# Tuning a nanobody against LgrE

A tryptophan on one helix stood out at this site on linear gramicidin dehydrogenase LgrE, with both the framework and CDR3 of the starting nanobody gathered around it. All structures and outcomes here were computed, and none was tested experimentally.

Target: MADDRPVRLHCFAHSGGASPFQNWTVDVGPGVVPVPVLLPGGERRPGEPRVTTHEALIADLLPHFTDVGREPYVLYGHGLGAMVALCVTRALHEAGLPGPALLAVAAWPPPPAPADLPDTRGATDDELLQRLSSRGGVPLTSDEGVWLRAALPVIRADMELAESLHAALGRPSPAGPLRTPLLVISSQENPLARDSATGDWQAWTQGPIHSRTVPGRHFFSGSHELPRLLGRACRVVRRVEAQPVPVG

Starting nanobody: QVQLVETGGGLVQPGGSLRLSCTASGFTFSEGYMNWVRQAPGKGLEWLSLITPGSGIISYADSVKGRFTISRDNAKNTLYLQMNSLQPDDTAVYFCARLDISLNPDGVSVKPHWGQGTQVTVSS

Predicted structure:
Amino acid sequence: MADDRPVRLHCFAHSGGASPFQNWTVDVGPGVVPVPVLLPGGERRPGEPRVTTHEALIADLLPHFTDVGREPYVLYGHGLGAMVALCVTRALHEAGLPGPALLAVAAWPPPPAPADLPDTRGATDDELLQRLSSRGGVPLTSDEGVWLRAALPVIRADMELAESLHAALGRPSPAGPLRTPLLVISSQENPLARDSATGDWQAWTQGPIHSRTVPGRHFFSGSHELPRLLGRACRVVRRVEAQPVPVG
Amino acid sequence: QVQLVETGGGLVQPGGSLRLSCTASGFTFSEGYMNWVRQAPGKGLEWLSLITPGSGIISYADSVKGRFTISRDNAKNTLYLQMNSLQPDDTAVYFCARLDISLNPDGVSVKPHWGQGTQVTVSS
């Protein structure tokens, strides 16, 4: 007897909002419900203080996942959202609570990488802009440079959170590695894919690691193939979790 | 599909005021990082102001600080720019824009969606 309950796919955008996933319901396919994870001070939580530390993030998010522990669920995150999803998974593991049946990550290397995040503390806007311009190859005099300058206050807040998550994830966990299976998603349009990236993720889990490559850049904006892949992965999770209990 | 429609431009004398409006559709406006930019004849884009979804961050370019005020009405899906003390150098096409902003290990991705613009002309 197939279980008809859908698998919840909790989606962590880099921005902490829902916009990147707005068209995913069709593409994930039957039996899967995409559920955007919303951060304080973000798109759908105006008026709440923006979270910029690991501790505040976990205090806000963790309670939402203790109520879903009886049914299998999947976490997906891209960019900073990948690190948020990893922090939630580790927090559940450290608490002895049921974690996701699968953690899917994209567009961010496994901690302790990246080692060279720009330090925003004490940097002026001009200093930060120069660092971002040089790193990204975006001339500040170009139209793209105008949009970079426009985005700087938001970028600074995101970098502060990224620095806090990076520091927290760089410390060893007393609970040891996760048991959660990982799905590491790479972009076809990144010709400098780090061949060892999947291996570096293995330090994070005793579970299996799967690798998949799909088309897309910058968090796979507009991709139909990414949500289709995630939908298939969720249906595999549902089938595996429905297996009969061994007699013994 | 994102659609942004600017209105409220026109001819105004130096020292005058105008209020621009931008009506949004095709996305959840209350979640948008909204901006005003302008382009004077024969010149590049100039960023003017940003307002975040909850209005928790509001930022202005030095050239307009103290003269221009950005605001939003999320119930009406509308962005505003109040422009005071206008001078001939403010003559430009004014555009409303939504930014998609991402930080990643290789850098930052900022993708604009912007409208057709509204002409503002400041002259005697």
């Amino acid at each position: 007897m197939a279980d008809d309950r859908p698998v919840r796919l909790h989606c962590f955008a880099h921005s902490g909002g829902a916009s990147p996933f707005q068209n995913w319901t069709v593409d994930v396919g039957p039996g899967v419900v995409p559920v955007p994870v919303l951060l304080p001070g973000g798109e759908r939580r105006p008026g709440e203080p923006r979270v910029t530390t690991h501790e505040a993030l976990i205090a806000d998010l963790l309670p939402h996942f203790t109520d879903v522990g009886r049914e299998p669920y999947v976490l997906y995150g891209h960019g900073l959202g990948a690190m948020v999803a990893l922090c939630v998974t580790r927090a559940l593991h450290e608490a002895g609570l049921p974690g996701p049946a699968l953690l899917a990550v994209a567009a961010w290397p496994p901690p302790p990488a990246p080692a060279d995040l720009p330090d925003t503390r004490g940097a002026t806007d001009d200093e930060l802009l120069q660092r971002l311009s040089s790193r990204g190859g975006v001339p500040l005099t170009s139209d793209e440079g105008v949009w970079l300058r426009a985005a700087l206050p938001v970028i600074r807040a995101d970098m502060e959170l990224a620095e806090s998550l990076h520091a927290a994830l760089g410390r060893p966990s007393p609970a040891g590695p996760l048991r959660t299976p990982l799905l590491v998603i790479s972009s076809q349009e990144n010709p400098l894919a780090r061949d060892s990236a999947t291996g570096d993720w293995q330090a994070w889990t005793q579970g299996p690691i799967h690798s998949r490559t799909v088309p897309g850049r910058h968090f796979f904006s507009g991709s139909h193939e990414l949500p289709r892949l995630l939908g298939r992965a969720c249906r595999v999770v549902r089938r595996v979790e429905a297996q009969p209990v061994p007699v013994g | 599909q994102v659609q942004l429609v600017e209105t409220g431009g026109g001819l105004v004398q130096p020292g005058g005021s105008l209020r621009l409006s931008c009506t949004a559709s095709g996305f959840t406006f209350s979640e948008g990082y909204m901006n005003w930019v302008r382009q004077a004849p024969g010149k590049g884009l100039e960023w003017l102001s940003l307002i975040t979804p909850g209005s928790g961050i509001i930022s202005y370019a030095d050239s307009v600080k103290g003269r221009f005020t950005i605001s939003r009405d999320n119930a009406k899906n509308t962005l505003y720019l109040q422009m005071n003390s206008l001078q001939p150098d403010d003559t430009a096409v004014y555009f409303c824009a939504r930014l998609d902003i991402s930080l990643n290990p290789d850098g930052v991705s900022v993708k604009p969606h912007w409208g057709q613009g509204t002409q503002v002309t400041v002259s005697s």

That tryptophan was target W147. Numbering is sequential along each chain, without an antibody scheme. Every substitution was made on the binder, and "the baseline" means the best design so far.

## Step 1: E31L and P112I

The E31L/P112I variant was predicted to bind far less tightly than the starting design. In CDR1, E31 had hydrogen-bonded to target S19 and formed a salt bridge with R44, while P112 in CDR3 rested against target W147. The variant could not be placed reliably, so its contacts offered no explanation.

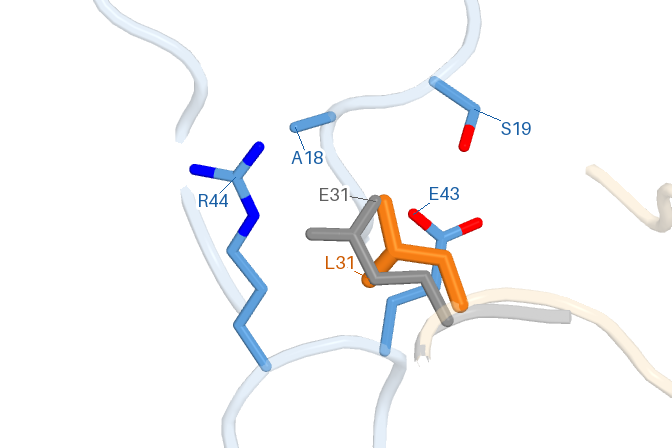
E31L laid onto the earlier pose, with the old side chain gray, the new one orange, and target S19, E43 and R44 blue. The close-ups each come from a single predicted structure, whose polar contacts are dashed; the text goes by what most predictions agree on, which may be fewer bonds.

## Step 2: S109D and V110F

S109D with V110F, both in CDR3, came out as roughly affinity-preserving in the prediction. D109 leaned on target H218, which serine had only grazed. F110 kept target W147 and L148 but traded A151 for E144. The baseline stayed.

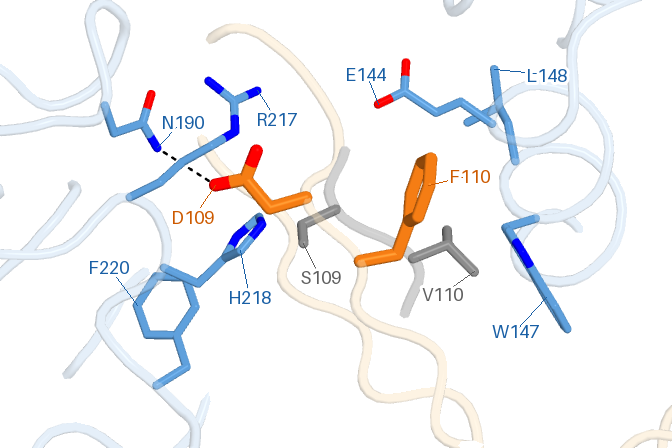
V110F and S109D near target E144, W147, L148 and H218.

## Step 3: I101R and N104D

I101R with N104D brought a steep decline in predicted affinity. In CDR3, I101 had nestled against target A151 and V154, whereas arginine found no steady partner. D104 exchanged packing on target F219 for a hydrogen bond to H78. Losing nonpolar contact plausibly hurt, though neither change was tested alone.

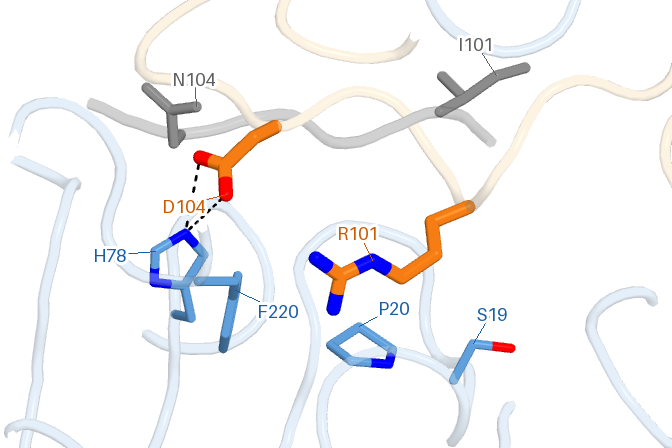
I101R and N104D, with the old binder laid onto the new pose, near target S19, H78 and F220.

## Step 4: E31G and N104S

E31G with N104S made a stronger predicted binder and became the baseline. Glycine gave up the salt bridge to target R44 but removed a negative charge beside E43, possibly easing repulsion. S104 left target F219 and only brushed W108, while binder T28 gained a hydrogen bond to target Q22.

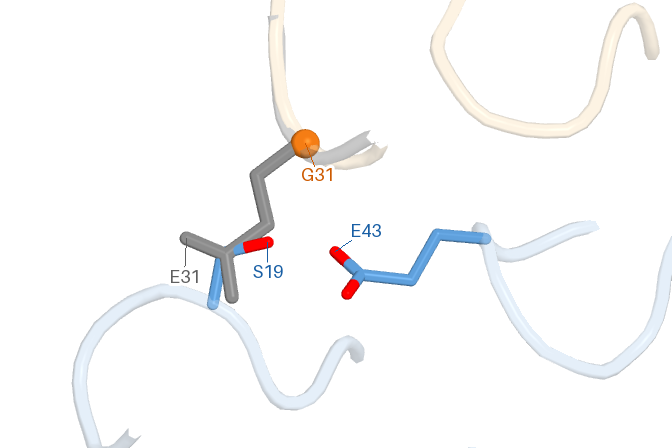
E31G near target S19 and E43, with the old binder laid onto the new pose.

## Step 5: G32A and S109D

G32A with S109D kept computed affinity near the baseline and was not retained. Neither the CDR1 nor the CDR3 position held a steady target contact before or after.

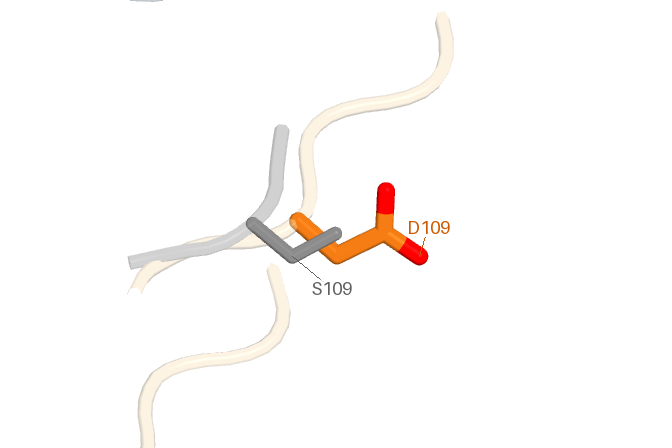
S109D, with no target residue close enough to draw.

## Step 6: Y33N, G56T, P105G and V110F

The Y33N/G56T/P105G/V110F variant was modelled as binding more tightly, and all four were carried forward. In CDR2, T56 hydrogen-bonded to the backbone of target G41 and packed against R50. G105 made backbone hydrogen bonds with target A107 and D116, perhaps helped by the flexibility and amide hydrogen that proline lacks.

N33 largely let go of target V154, and F110 again exchanged target A151 for E144. No single substitution could take the credit.

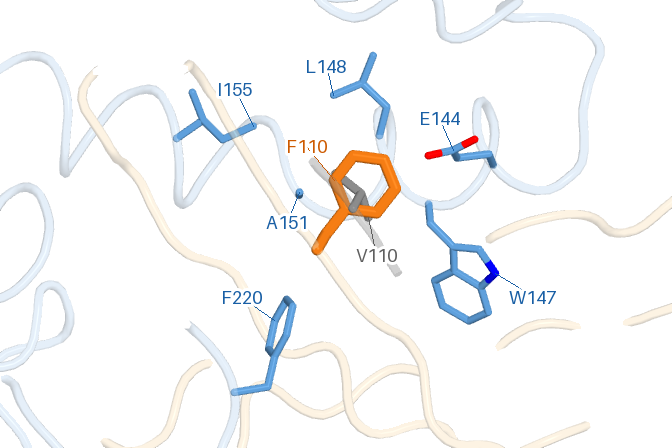
V110F among target E144, W147, L148 and A151.

## Step 7: S102D, L103I, G105D and V108T

Together, S102D, L103I, G105D and V108T were predicted to be strongly affinity-lowering. Binder L103 had sat among target W108, L117, D158 and M159, with a backbone bond to L80. In the shifted pose, isoleucine met H14 instead. D105 lost glycine's backbone bonds, and D102 and T108 had no steady partners, suggesting that this stretch of CDR3 no longer fitted.

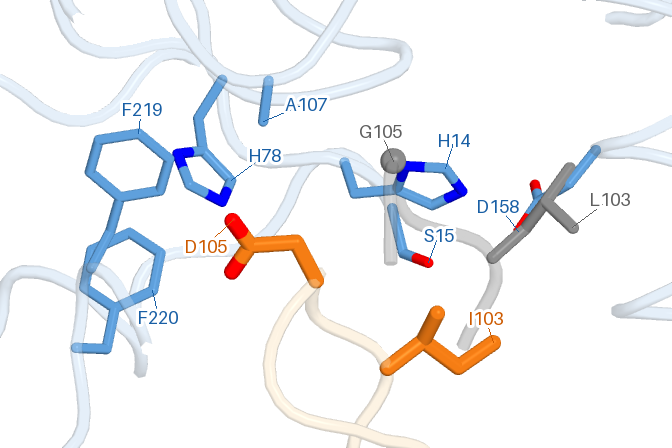
L103I and G105D, with the old binder laid onto the new pose, near target H14, A107 and D158.

## Step 8: G32A and S109D

Tried again, G32A with S109D improved predicted affinity and became the baseline. A32 still had no steady contact, but D109 hydrogen-bonded to target N190 and H218, both suitable donors for a carboxylate. Binder S104 also gained a bond to the backbone of target A107. The step 6 substitutions had presumably positioned the loop to benefit from a previously neutral pair.

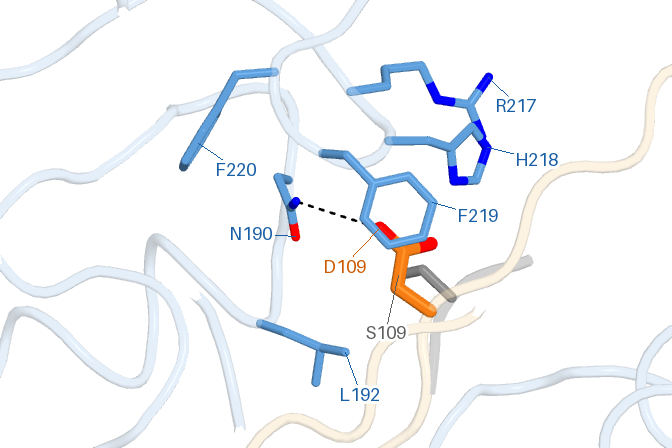
S109D near target N190, H218 and F219.

## Step 9: T28Y, G54K, I101S and D106L

T28Y, G54K, I101S and D106L produced a much weaker predicted binder. Y28 lost the hydrogen bonds to target Q22, S101 gave up close packing on target A151 and V154, and L106 could not replace the salt bridge to target R135. K54 reached target P46, but the pose moved and binder T56 lost its contacts.

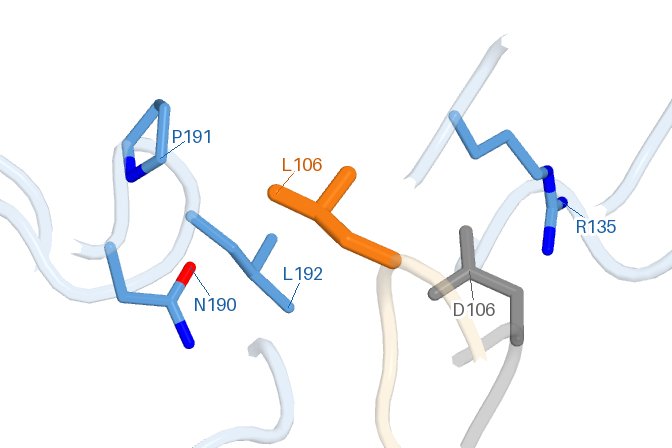
D106L near target R135 and L192, with the old binder laid onto the new pose.

## Step 10: G107E and P112G

G107E with P112G lowered modelled affinity. In CDR3, E107 gained a salt bridge to target R135, but G112 scarcely reached target W147, and framework L45 lost that tryptophan too. Looser packing around the indole may have outweighed the new charge pair.

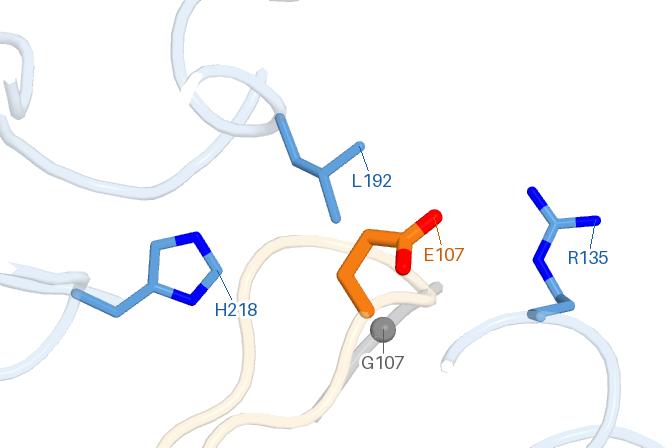
G107E near target R135, L192 and H218.

## Step 11: G31D, T56G, S102D and S104N

The G31D/T56G/S102D/S104N variant was expected to bind far less tightly. D31 put negative charge back beside target E43, G56 abandoned target G41 and R50, and N104 lost the hydrogen bond to target A107. A new bond from D102 to target H78 apparently did not compensate.

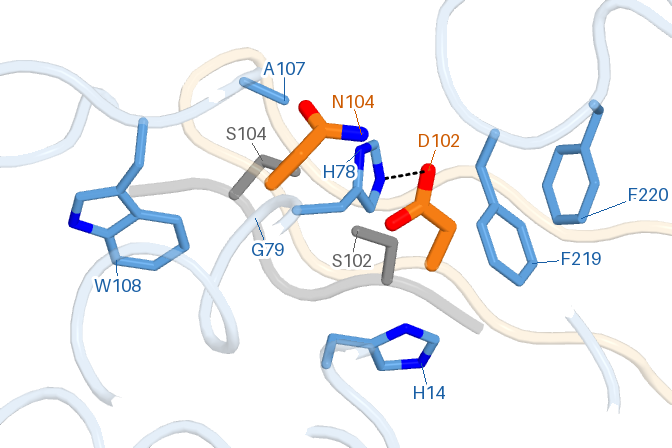
S102D and S104N near target H14, H78, A107 and F219.

## Step 12: G105Y and D109V

G105Y with D109V was computed to be sharply affinity-lowering. Y105 gained packing on target P109 and A193. V109 still touched target H218, but its nonpolar side chain could not keep the hydrogen bonds to H218 and N190, a likely part of the cost.

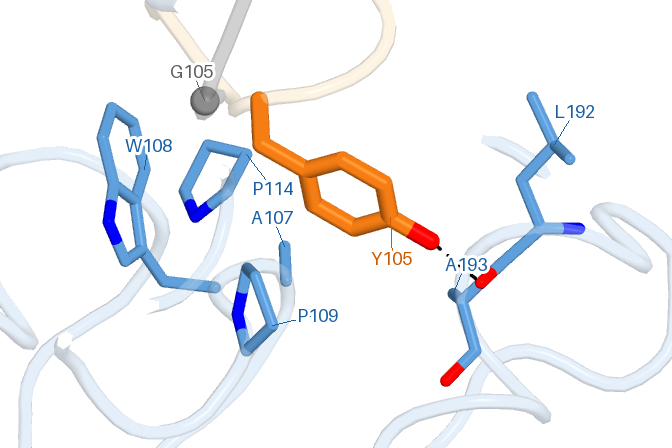
G105Y near target A107, P109 and A193.

## Step 13: G105P and D109S

The reversions G105P and D109S brought a decline in predicted affinity. P105 lay against target W108, P109 and P114, but S109 lost aspartate's hydrogen bonds. Binder L103 and S104 also lost their bonds to the target backbone, so either reversion could have contributed.

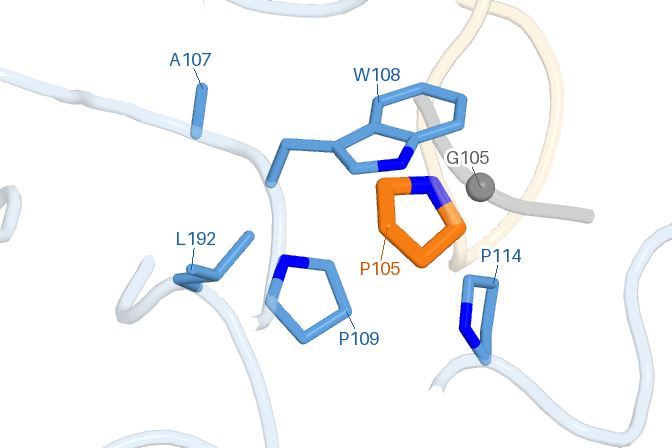
G105P near target W108, P109 and P114.

## Step 14: G105W and F110H

G105W with F110H gave a weaker modelled binder than the baseline. W105 packed broadly, including against target W108, L117 and H166. However, H110 lost target V138, L148 and the backbone bond to H218, and binder L103 slipped off target W108. The added bulk and the more polar ring may both have mattered.

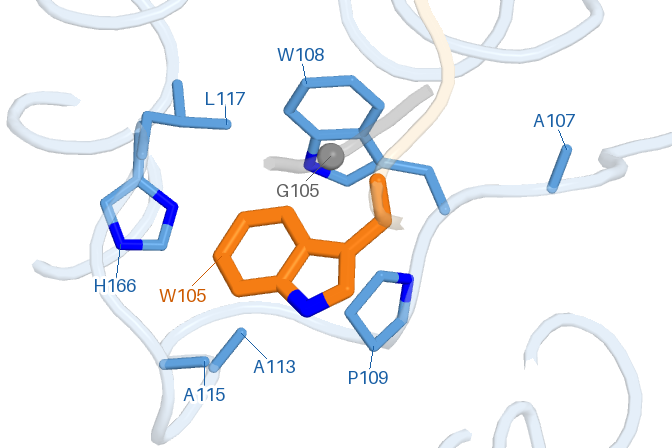
G105W among target W108, P109, L117 and H166.

## Step 15: N33F and L50K

N33F with L50K greatly lowered predicted affinity. F33 in CDR1 picked up target V154, while position 50 in CDR2 moved from V154 to P153. Binder T28 and T56 lost hydrogen bonds. Lysine's charge may have suited this nonpolar patch poorly, though its effect was not isolated.

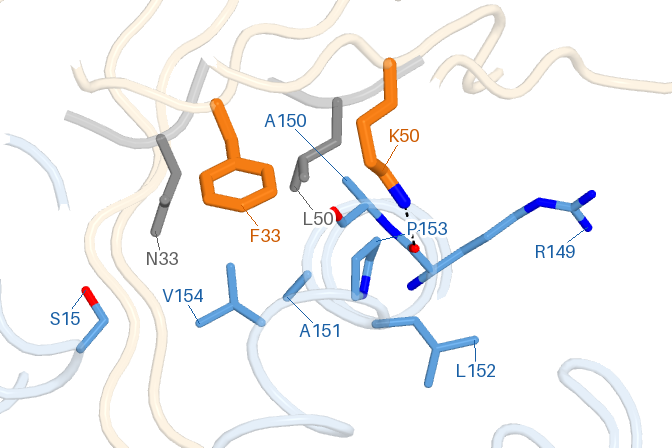
L50K and N33F near target A150, P153 and V154.

## What the predictions favored

The best design came from step 8 and was predicted to bind far better than the start. It carried E31G, G32A, Y33N, G56T, N104S, P105G, S109D and V110F.

Final nanobody: QVQLVETGGGLVQPGGSLRLSCTASGFTFSGANMNWVRQAPGKGLEWLSLITPGSTIISYADSVKGRFTISRDNAKNTLYLQMNSLQPDDTAVYFCARLDISLSGDGVDFKPHWGQGTQVTVSS

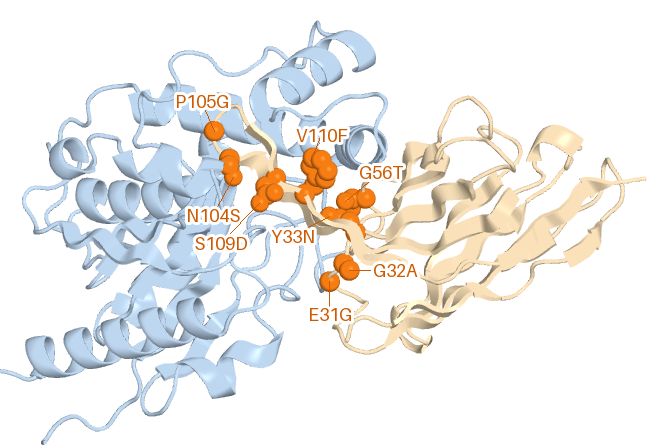
The final complex, with the target pale blue, the binder pale orange and side chains that differ from the start as orange spheres.

The predictions favored nonpolar cover for the target helix: binder V37, L45, A97, L99, F110, P112 and W114 around W147, with binder L50 and I101 against V154. Further along the interface, they favored leucine at binder 103 against target W108 and M159, followed by a small serine and a glycine.

The preferred polar anchors paired binder T28 with target Q22, T56 with G41, D106 with R135, and D109 with N190 and H218.

Since substitutions always came in groups, the warnings are inferences. The predictions favored avoiding acidic residues at binder 31 and 102, charged or polar replacements at 50 and 101, and anything that loosened the packing around target W147.